The nanobody covered a patch of a DUF2288 domain-containing protein from Halothiobacillus, where hydrophobic side chains on the strands lay beside a helix and several polar loop residues.

Target sequence: MTNELFPDDLSPDDLTPEERWSLFAGQTARIEWRELAPLFARGQVVLVDPALDLVDVAVAVADDNKSLVESWMQKAQFGLLDTKTAGTWAEGHTPIWAVVVHPWVLAQARQIQ

Starting nanobody: QVQLQESGGGLVQSGGSLRLSCAASRNISDFFGMGWYRQAPGNQRELVASIYGNGNKKYVDSVKGRFTISRDIAENTVYLQMNSLNPEDTAVYYCKGEDLIGFKEYDYWGKGTQVTVSS

Folding the sequences together gives this model.
């Protein structure tokens, strides 16, 4: 008699939405424009509206929730980072929070307070 | 842990073509970017071409229209098709893999392959 042991392969794709939320919450970080600028130049930065919870958006993207993402895009709450906003971020002390959801970086400006 | 191995270098006459291959030990779709760099003796290593996880490509001006970067995810391989070679293209060519985990950058390099273009 043989027991088949299937090793647990833990990756973001194998997690429940709640587990994925916790993973992305722990990986969300404040970032300086200098670190983001090369990714922006590659077209890999997505702008997320400040009204949205960045981690909720990360989970939706990782879950391939197309209808939710499309609804945000139609409301201009989600899309590739535009040159005007990038220029604003490059000039000032805009606090930027970001999370990696491969192959994208989701970024959001936040006011402190 | 990540291994990159270049192949396809060699001696070629001016005007000729070569195709470089970079085989990865890990799924290349998981890199944030991959690319080819080159270094001639006495020079700094310079970018030649990049392909990013979203499919976007970048070329240094001196190779635009002559070189094409591509990838085959099933074969875990990135290619550099080099056409219309000239002696200024003579260099060691290196494959680079870039990863971004929690905003920590991880760069992986191959050992390089020599390309020599005779006049």
């Amino acid at each position: 008699m043989t027991n088949e042991l299937f090793p647990d392969d833990l990756s973001p794709d194998d997690l429940t939405p709640e587990e994925r939320w916790s993973l992305f919450a722990g990986q969300t970080a404040r970032i300086e424009w200098r670190e983001l600028a090369p990714l922006f130049a590659r077209g890999q930065v997505v702008l997320v509206d400040p009204a949205l919870d960045l981690v909720d958006v990360a989970v939706a993207v990782a879950d391939d929730n197309k209808s939710l993402v499309e609804s945000w895009m139609q409301k201009a709450q989600f899309g590739l980072l535009d040159t005007k906003t990038a220029g604003t971020w490059a000039e000032g002390h805009t606090p930027i929070w970001a999370v990696v959801v491969h192959p994208w970086v989701l970024a959001q400006a936040r006011q402190i307070q | 842990q990540v291994q990159l191995q270049e192949s396809g270098g060699g001696l070629v006459q001016s005007g000729g073509s070569l195709r470089l291959s970079c085989a990865a030990s890990r799924n290349i779709s998981d890199f944030f970017g991959m690319g080819w760099y080159r270094q001639a003796p006495g020079n700094q290593r310079e970018l030649v071409a990049s392909i990013y996880g979203n499919g976007n490509k970048k070329y240094v001006d001196s190779v635009k229209g002559r070189f094409t970067i591509s990838r085959d995810i099933a074969e875990n391989t990135v290619y550099l098709q080099m056409n219309s070679l000239n002696p200024e293209d003579t260099a060691v060519y290196y494959c680079k893999g870039e990863d971004l985990i929690g905003f920590k950058e991880y760069d992986y390099w191959g050992k390089g392959t020599q390309v020599t273009v005779s006049s």

Structures and binding outcomes alike were computed, not measured, and each verdict reflected a prediction of the interface. Residues were numbered sequentially along each chain, without an antibody numbering scheme. All substitutions were made in the binder, and each variant was built from and compared with the best design so far, the incumbent.

The first variant, F103→G, removed a CDR3 ring that rested against target A29, I31, A98, V99, V100 and V105. It yielded a binder predicted to grip the target far less firmly than the starting design. No reliable bound arrangement emerged, suggesting that nothing in this sequence made up for the lost hydrophobic contact.

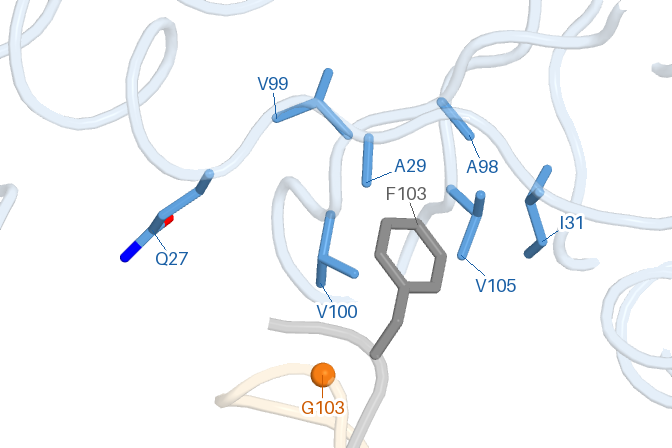
F103→G overlaid on the earlier pose near target I31, V100 and V105, with the old side chain gray, the new residue orange and target residues blue. These views use one predicted model apiece and draw its polar contacts as dashes; the text follows the consensus of the predictions, so the two can differ.

G53→A added a methyl group in CDR2, where the glycine grazed target Q44 and P103. Applied to the incumbent, it disfavored predicted binding. The variant could not be placed with confidence; the turn may have needed the small size or backbone freedom of glycine.

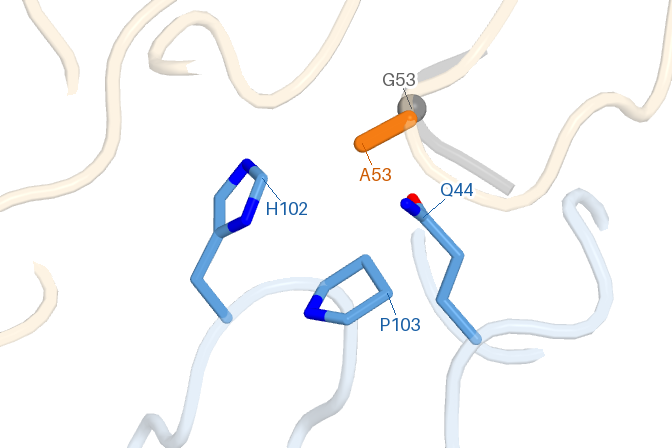
G53→A with target Q44, H102 and P103.

F32→T replaced a CDR1 residue that lay against target L39, Q44, V100, H102, P103, W104 and V105 and made a backbone hydrogen bond to Q44. With it in place, the binder was predicted to underperform the incumbent by a wide margin. Its position became uncertain, and the short, polar, branched threonine was probably a poor fit for this largely nonpolar site.

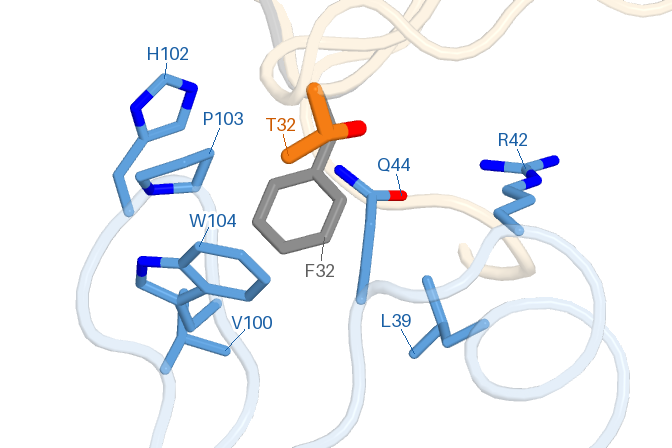
F32→T overlaid on the earlier pose near target L39, Q44 and W104.

D30→G/L100→A altered a CDR1 aspartate with a backbone hydrogen bond to target H102 and a CDR3 leucine touching target L39 and V100. The pair yielded a binder expected to hold the target much less firmly, with no well-defined complex. A looser loop or reduced hydrophobic contact could have been responsible, but neither substitution was tested alone.

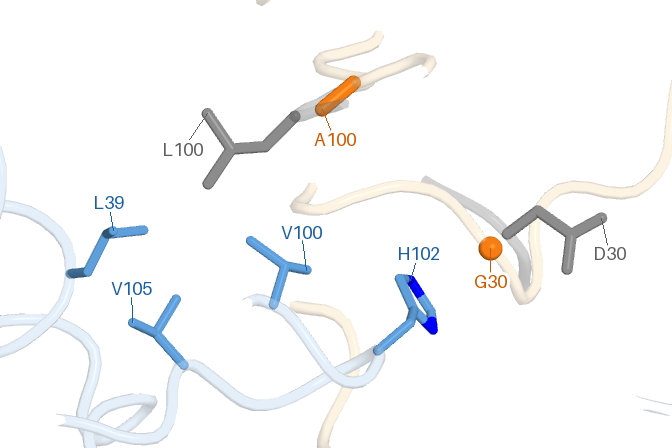
D30→G/L100→A overlaid on the earlier pose near target L39, V100 and H102.

E98→Q neutralized the CDR3 glutamate that formed a salt bridge with target R42. It strongly disfavored modelled binding and left the docking unresolved. Because glutamine is nearly the same size as glutamate, the negative charge was probably what mattered.

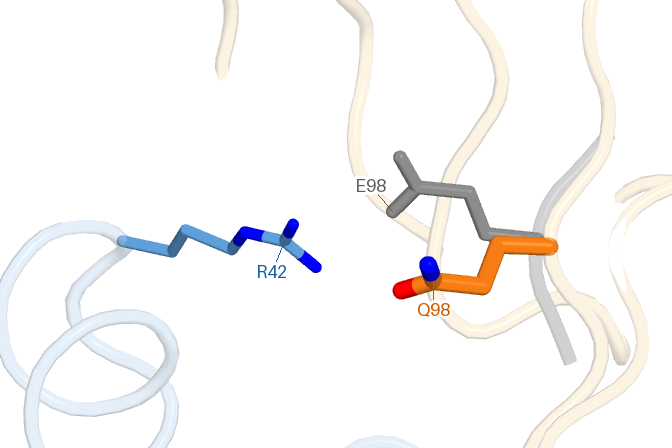
E98→Q overlaid on the earlier pose beside target R42.

F32→Y/N54→E added a hydroxyl to the ring lying against target L39, P103 and their neighbors. It also replaced a CDR2 asparagine that hydrogen-bonded to the backbone of target R42 and G43 and touched Q44 and W104. The binder fell far short of the incumbent in the prediction, and no dependable placement was found. Burial of the hydroxyl or loss of the amide's hydrogen-bond donor were both plausible causes.

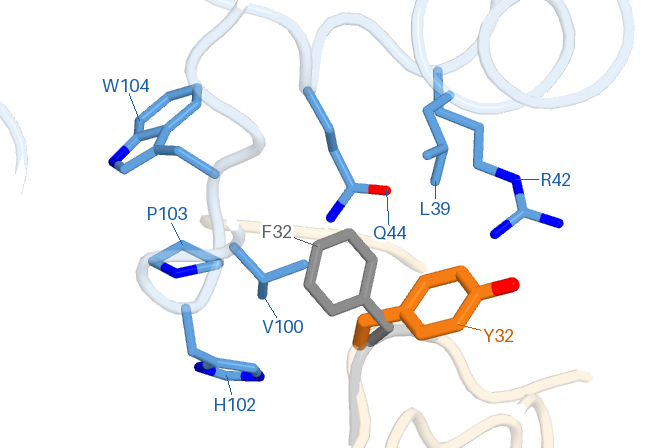
F32→Y overlaid on the earlier pose near target L39, Q44 and P103.

Y52→R/L100→F exchanged the CDR2 tyrosine lying against target R42 and enlarged the leucine next to target L39 and V100. The computed grip was far weaker than the incumbent's, and the bound geometry was uncertain. Repulsion between arginines or crowding by the new ring may have contributed, although the effects could not be separated.

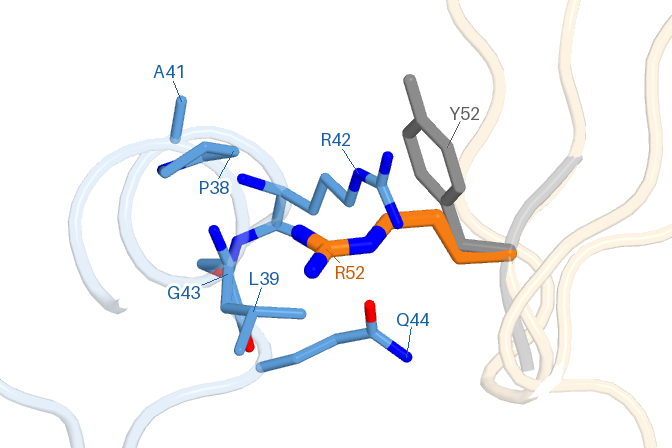
Y52→R overlaid on the earlier pose near target L39, R42 and Q44.

G102→N introduced a side chain at a CDR3 position with no consistent target contact. It favored predicted binding, and this variant became the incumbent. The asparagine only brushed target Q27, too little to explain the gain, so an effect on loop shape was possible.

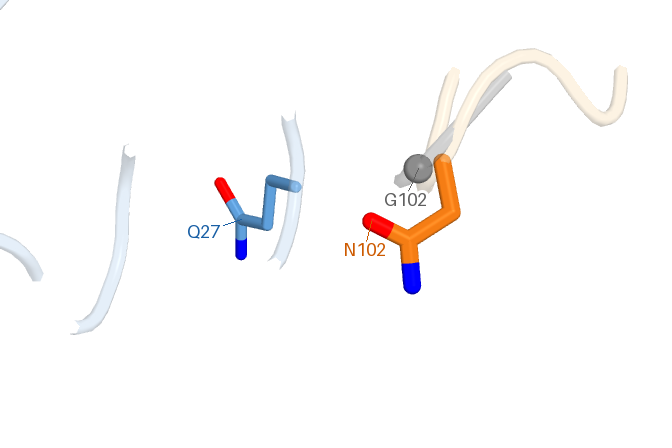
G102→N with target Q27.

F103→G was next applied with N102 present, where the ring touched target I31, A98, V99, V100 and V105. The binder was predicted to underperform the new incumbent greatly and had no convincing placement. The asparagine apparently could not offset removal of the ring.

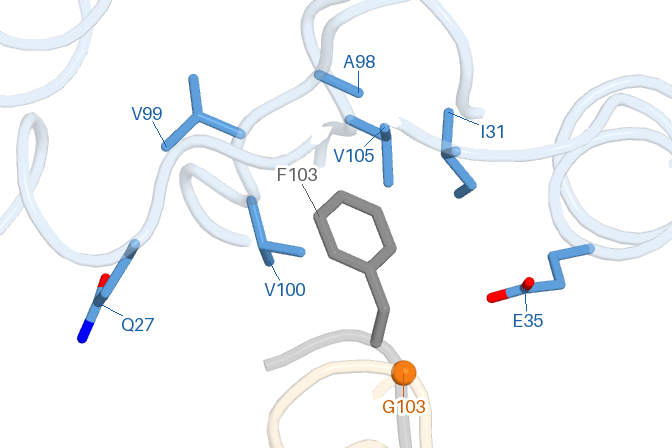
F103→G overlaid on the earlier pose near target I31, A98 and V100.

F32→M put a flexible side chain in place of the ring nestled among target L39, Q44, V100 and H102 through V105. It yielded a binder predicted to grip more firmly than the incumbent, and was carried forward with G102→N. Methionine kept the backbone hydrogen bond to target Q44 and lay against H102 and P103, while binder F103 regained contact with target A29. The narrower contacts of M32 did not explain the gain, but an unbranched, nonpolar chain may have adapted to the site more readily than a rigid ring or threonine.

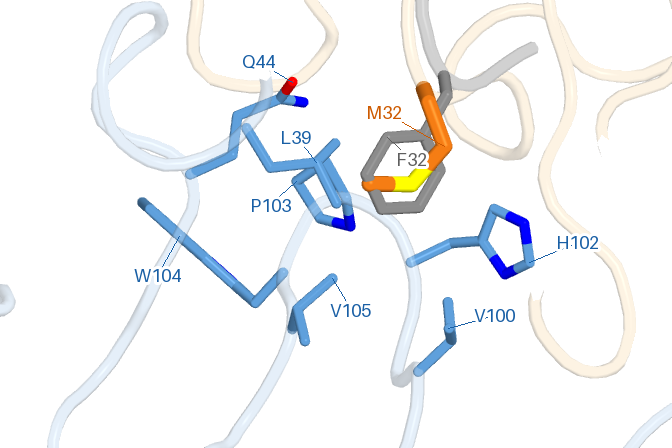
F32→M with target L39, Q44, H102 and P103.

In the design carrying M32 and N102, F103→G removed the ring from target A29, I31, A98, V99, V100 and V105. It heavily disfavored computed binding. No trustworthy complex was obtained, implying that this sequence also relied on the ring.

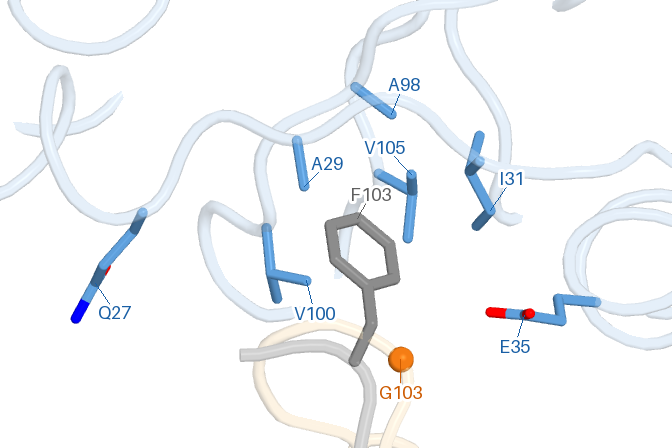
F103→G overlaid on the earlier pose near target A29, I31 and V105.

F31→L/F103→G combined removal of the same CDR3 ring with replacement of a CDR1 phenylalanine that skimmed target H102. With both in place, the binder was predicted to trail far behind the incumbent. Its placement was unreliable, and leucine evidently did not compensate for the missing CDR3 contacts.

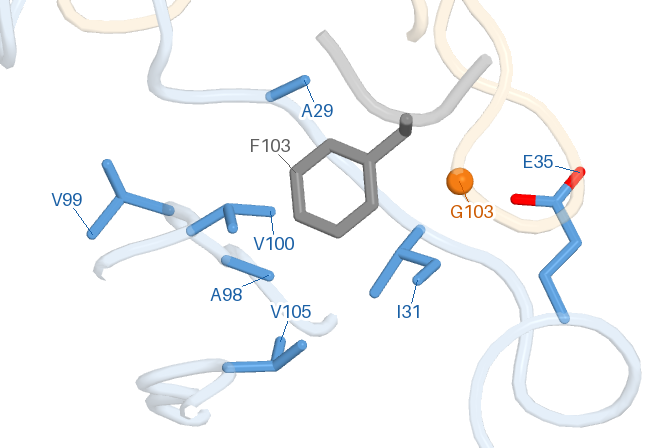
F103→G with target A29, I31, V100 and V105.

S29→H enlarged a CDR1 serine that lightly touched target H102. The resulting binder was expected to grip far less firmly than the incumbent. Histidine made no persistent target contact, so the contacts left the size of the loss unexplained; the bulkier residue may have disturbed CDR1.

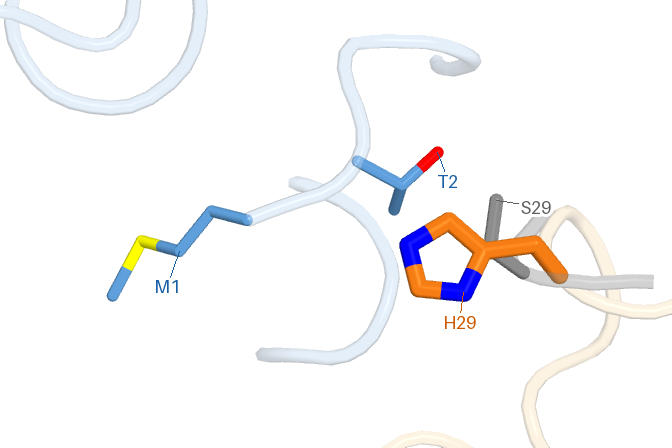
S29→H with target M1 and T2.

F31→L was then made alone, at the position grazing target H102. It was roughly binding-neutral in the prediction and was not retained. Leucine made the same marginal contact, suggesting that an aromatic ring was unnecessary here and that the loss with F31→L/F103→G came mainly from the glycine.

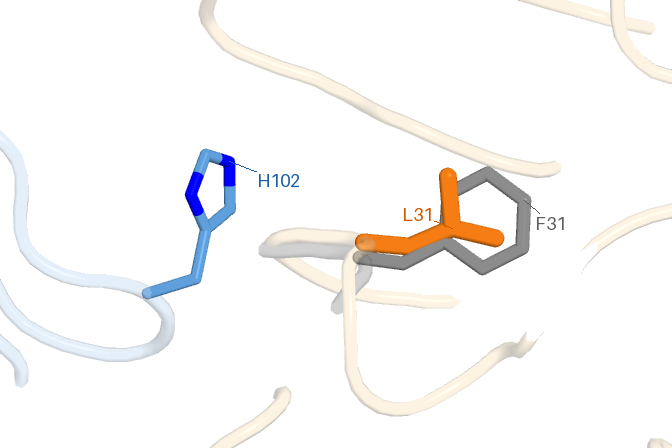
F31→L with target H102.

F103→G/Y106→V removed the ring covering target A29, I31, A98, V99, V100 and V105, along with a CDR3 tyrosine that had no stable target contact. With the pair in place, the binder was predicted to outperform the incumbent, and both substitutions were kept. G103 only brushed target A29, R30, I31 and E35, and V106 had no lasting contact, but binder M32 gained contacts with target L39, Q44 and W104. Since F103→G alone had been very damaging in the same incumbent, Y106→V evidently changed its effect, perhaps by letting CDR3 settle differently. Whether valine would have helped alone was not tested.

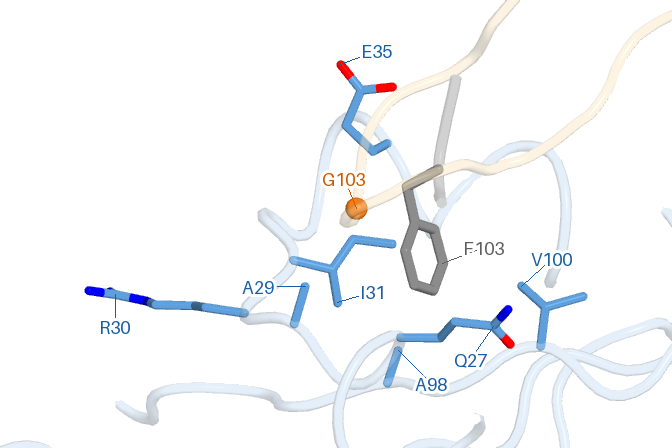
F103→G with target A29, R30, I31 and E35.

F31→H placed a more polar ring where phenylalanine made glancing contact with target H102. It yielded a binder modelled to grip far less firmly than the incumbent, with no clear bound position. Given the earlier tolerance of leucine, this position probably needed hydrophobic character, possibly to support CDR1 itself.

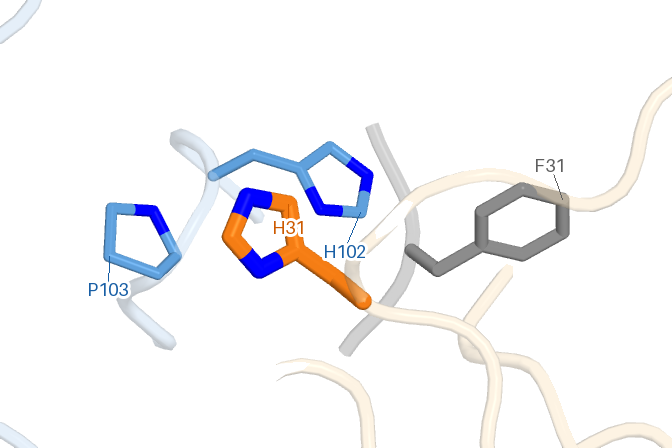
F31→H with target H102 and P103.

The best design overall carried F32→M/G102→N/F103→G/Y106→V. Its predicted binding was far better than that of the starting nanobody, and its interface was modelled with confidence.

Final nanobody: QVQLQESGGGLVQSGGSLRLSCAASRNISDFMGMGWYRQAPGNQRELVASIYGNGNKKYVDSVKGRFTISRDIAENTVYLQMNSLNPEDTAVYYCKGEDLINGKEVDYWGKGTQVTVSS

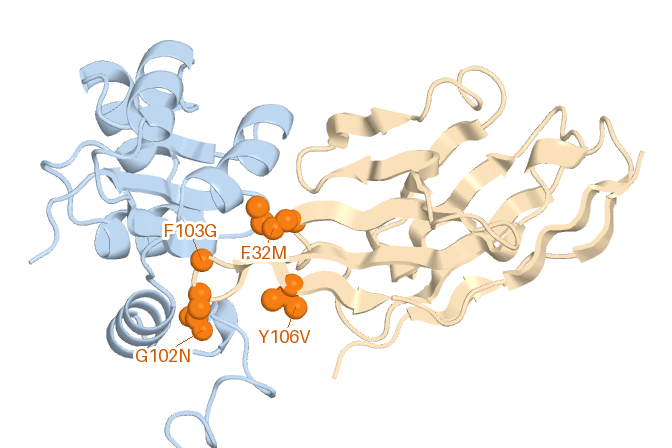
The final complex, with the target pale blue, the binder pale orange and side chains that differ from the start as orange spheres.

Taken together, the predictions favored a binder that paired nonpolar contact with a polar network around target R42. Binder M32 lay against target L39, Q44, H102, P103, W104 and V105, and binder L100 covered target I31, L39, V100 and V105. Target R42 met the negative charge of binder E98 and the ring of Y52, while its backbone hydrogen-bonded to binder N54 and N56. Binder D30 and D99 hydrogen-bonded to target H102. Binder K104 and E105 both engaged target E35, although they sat near like charges on target R34 and E35, respectively.

Single substitutions supported a predicted preference in the binder for flexible, nonpolar methionine at 32, an acidic side chain at 98, glycine at 53, asparagine at 102, a small residue at 29 and a hydrophobic one at 31. The case for keeping D30, Y52, N54 and L100 rested on their contacts and on paired substitutions only. The predictions disfavored threonine at 32, histidine at 29 or 31, alanine at 53 and neutralization of E98. At 103 they favored phenylalanine over glycine while Y106 remained, and accepted glycine only alongside V106, so these two CDR3 positions were best chosen together.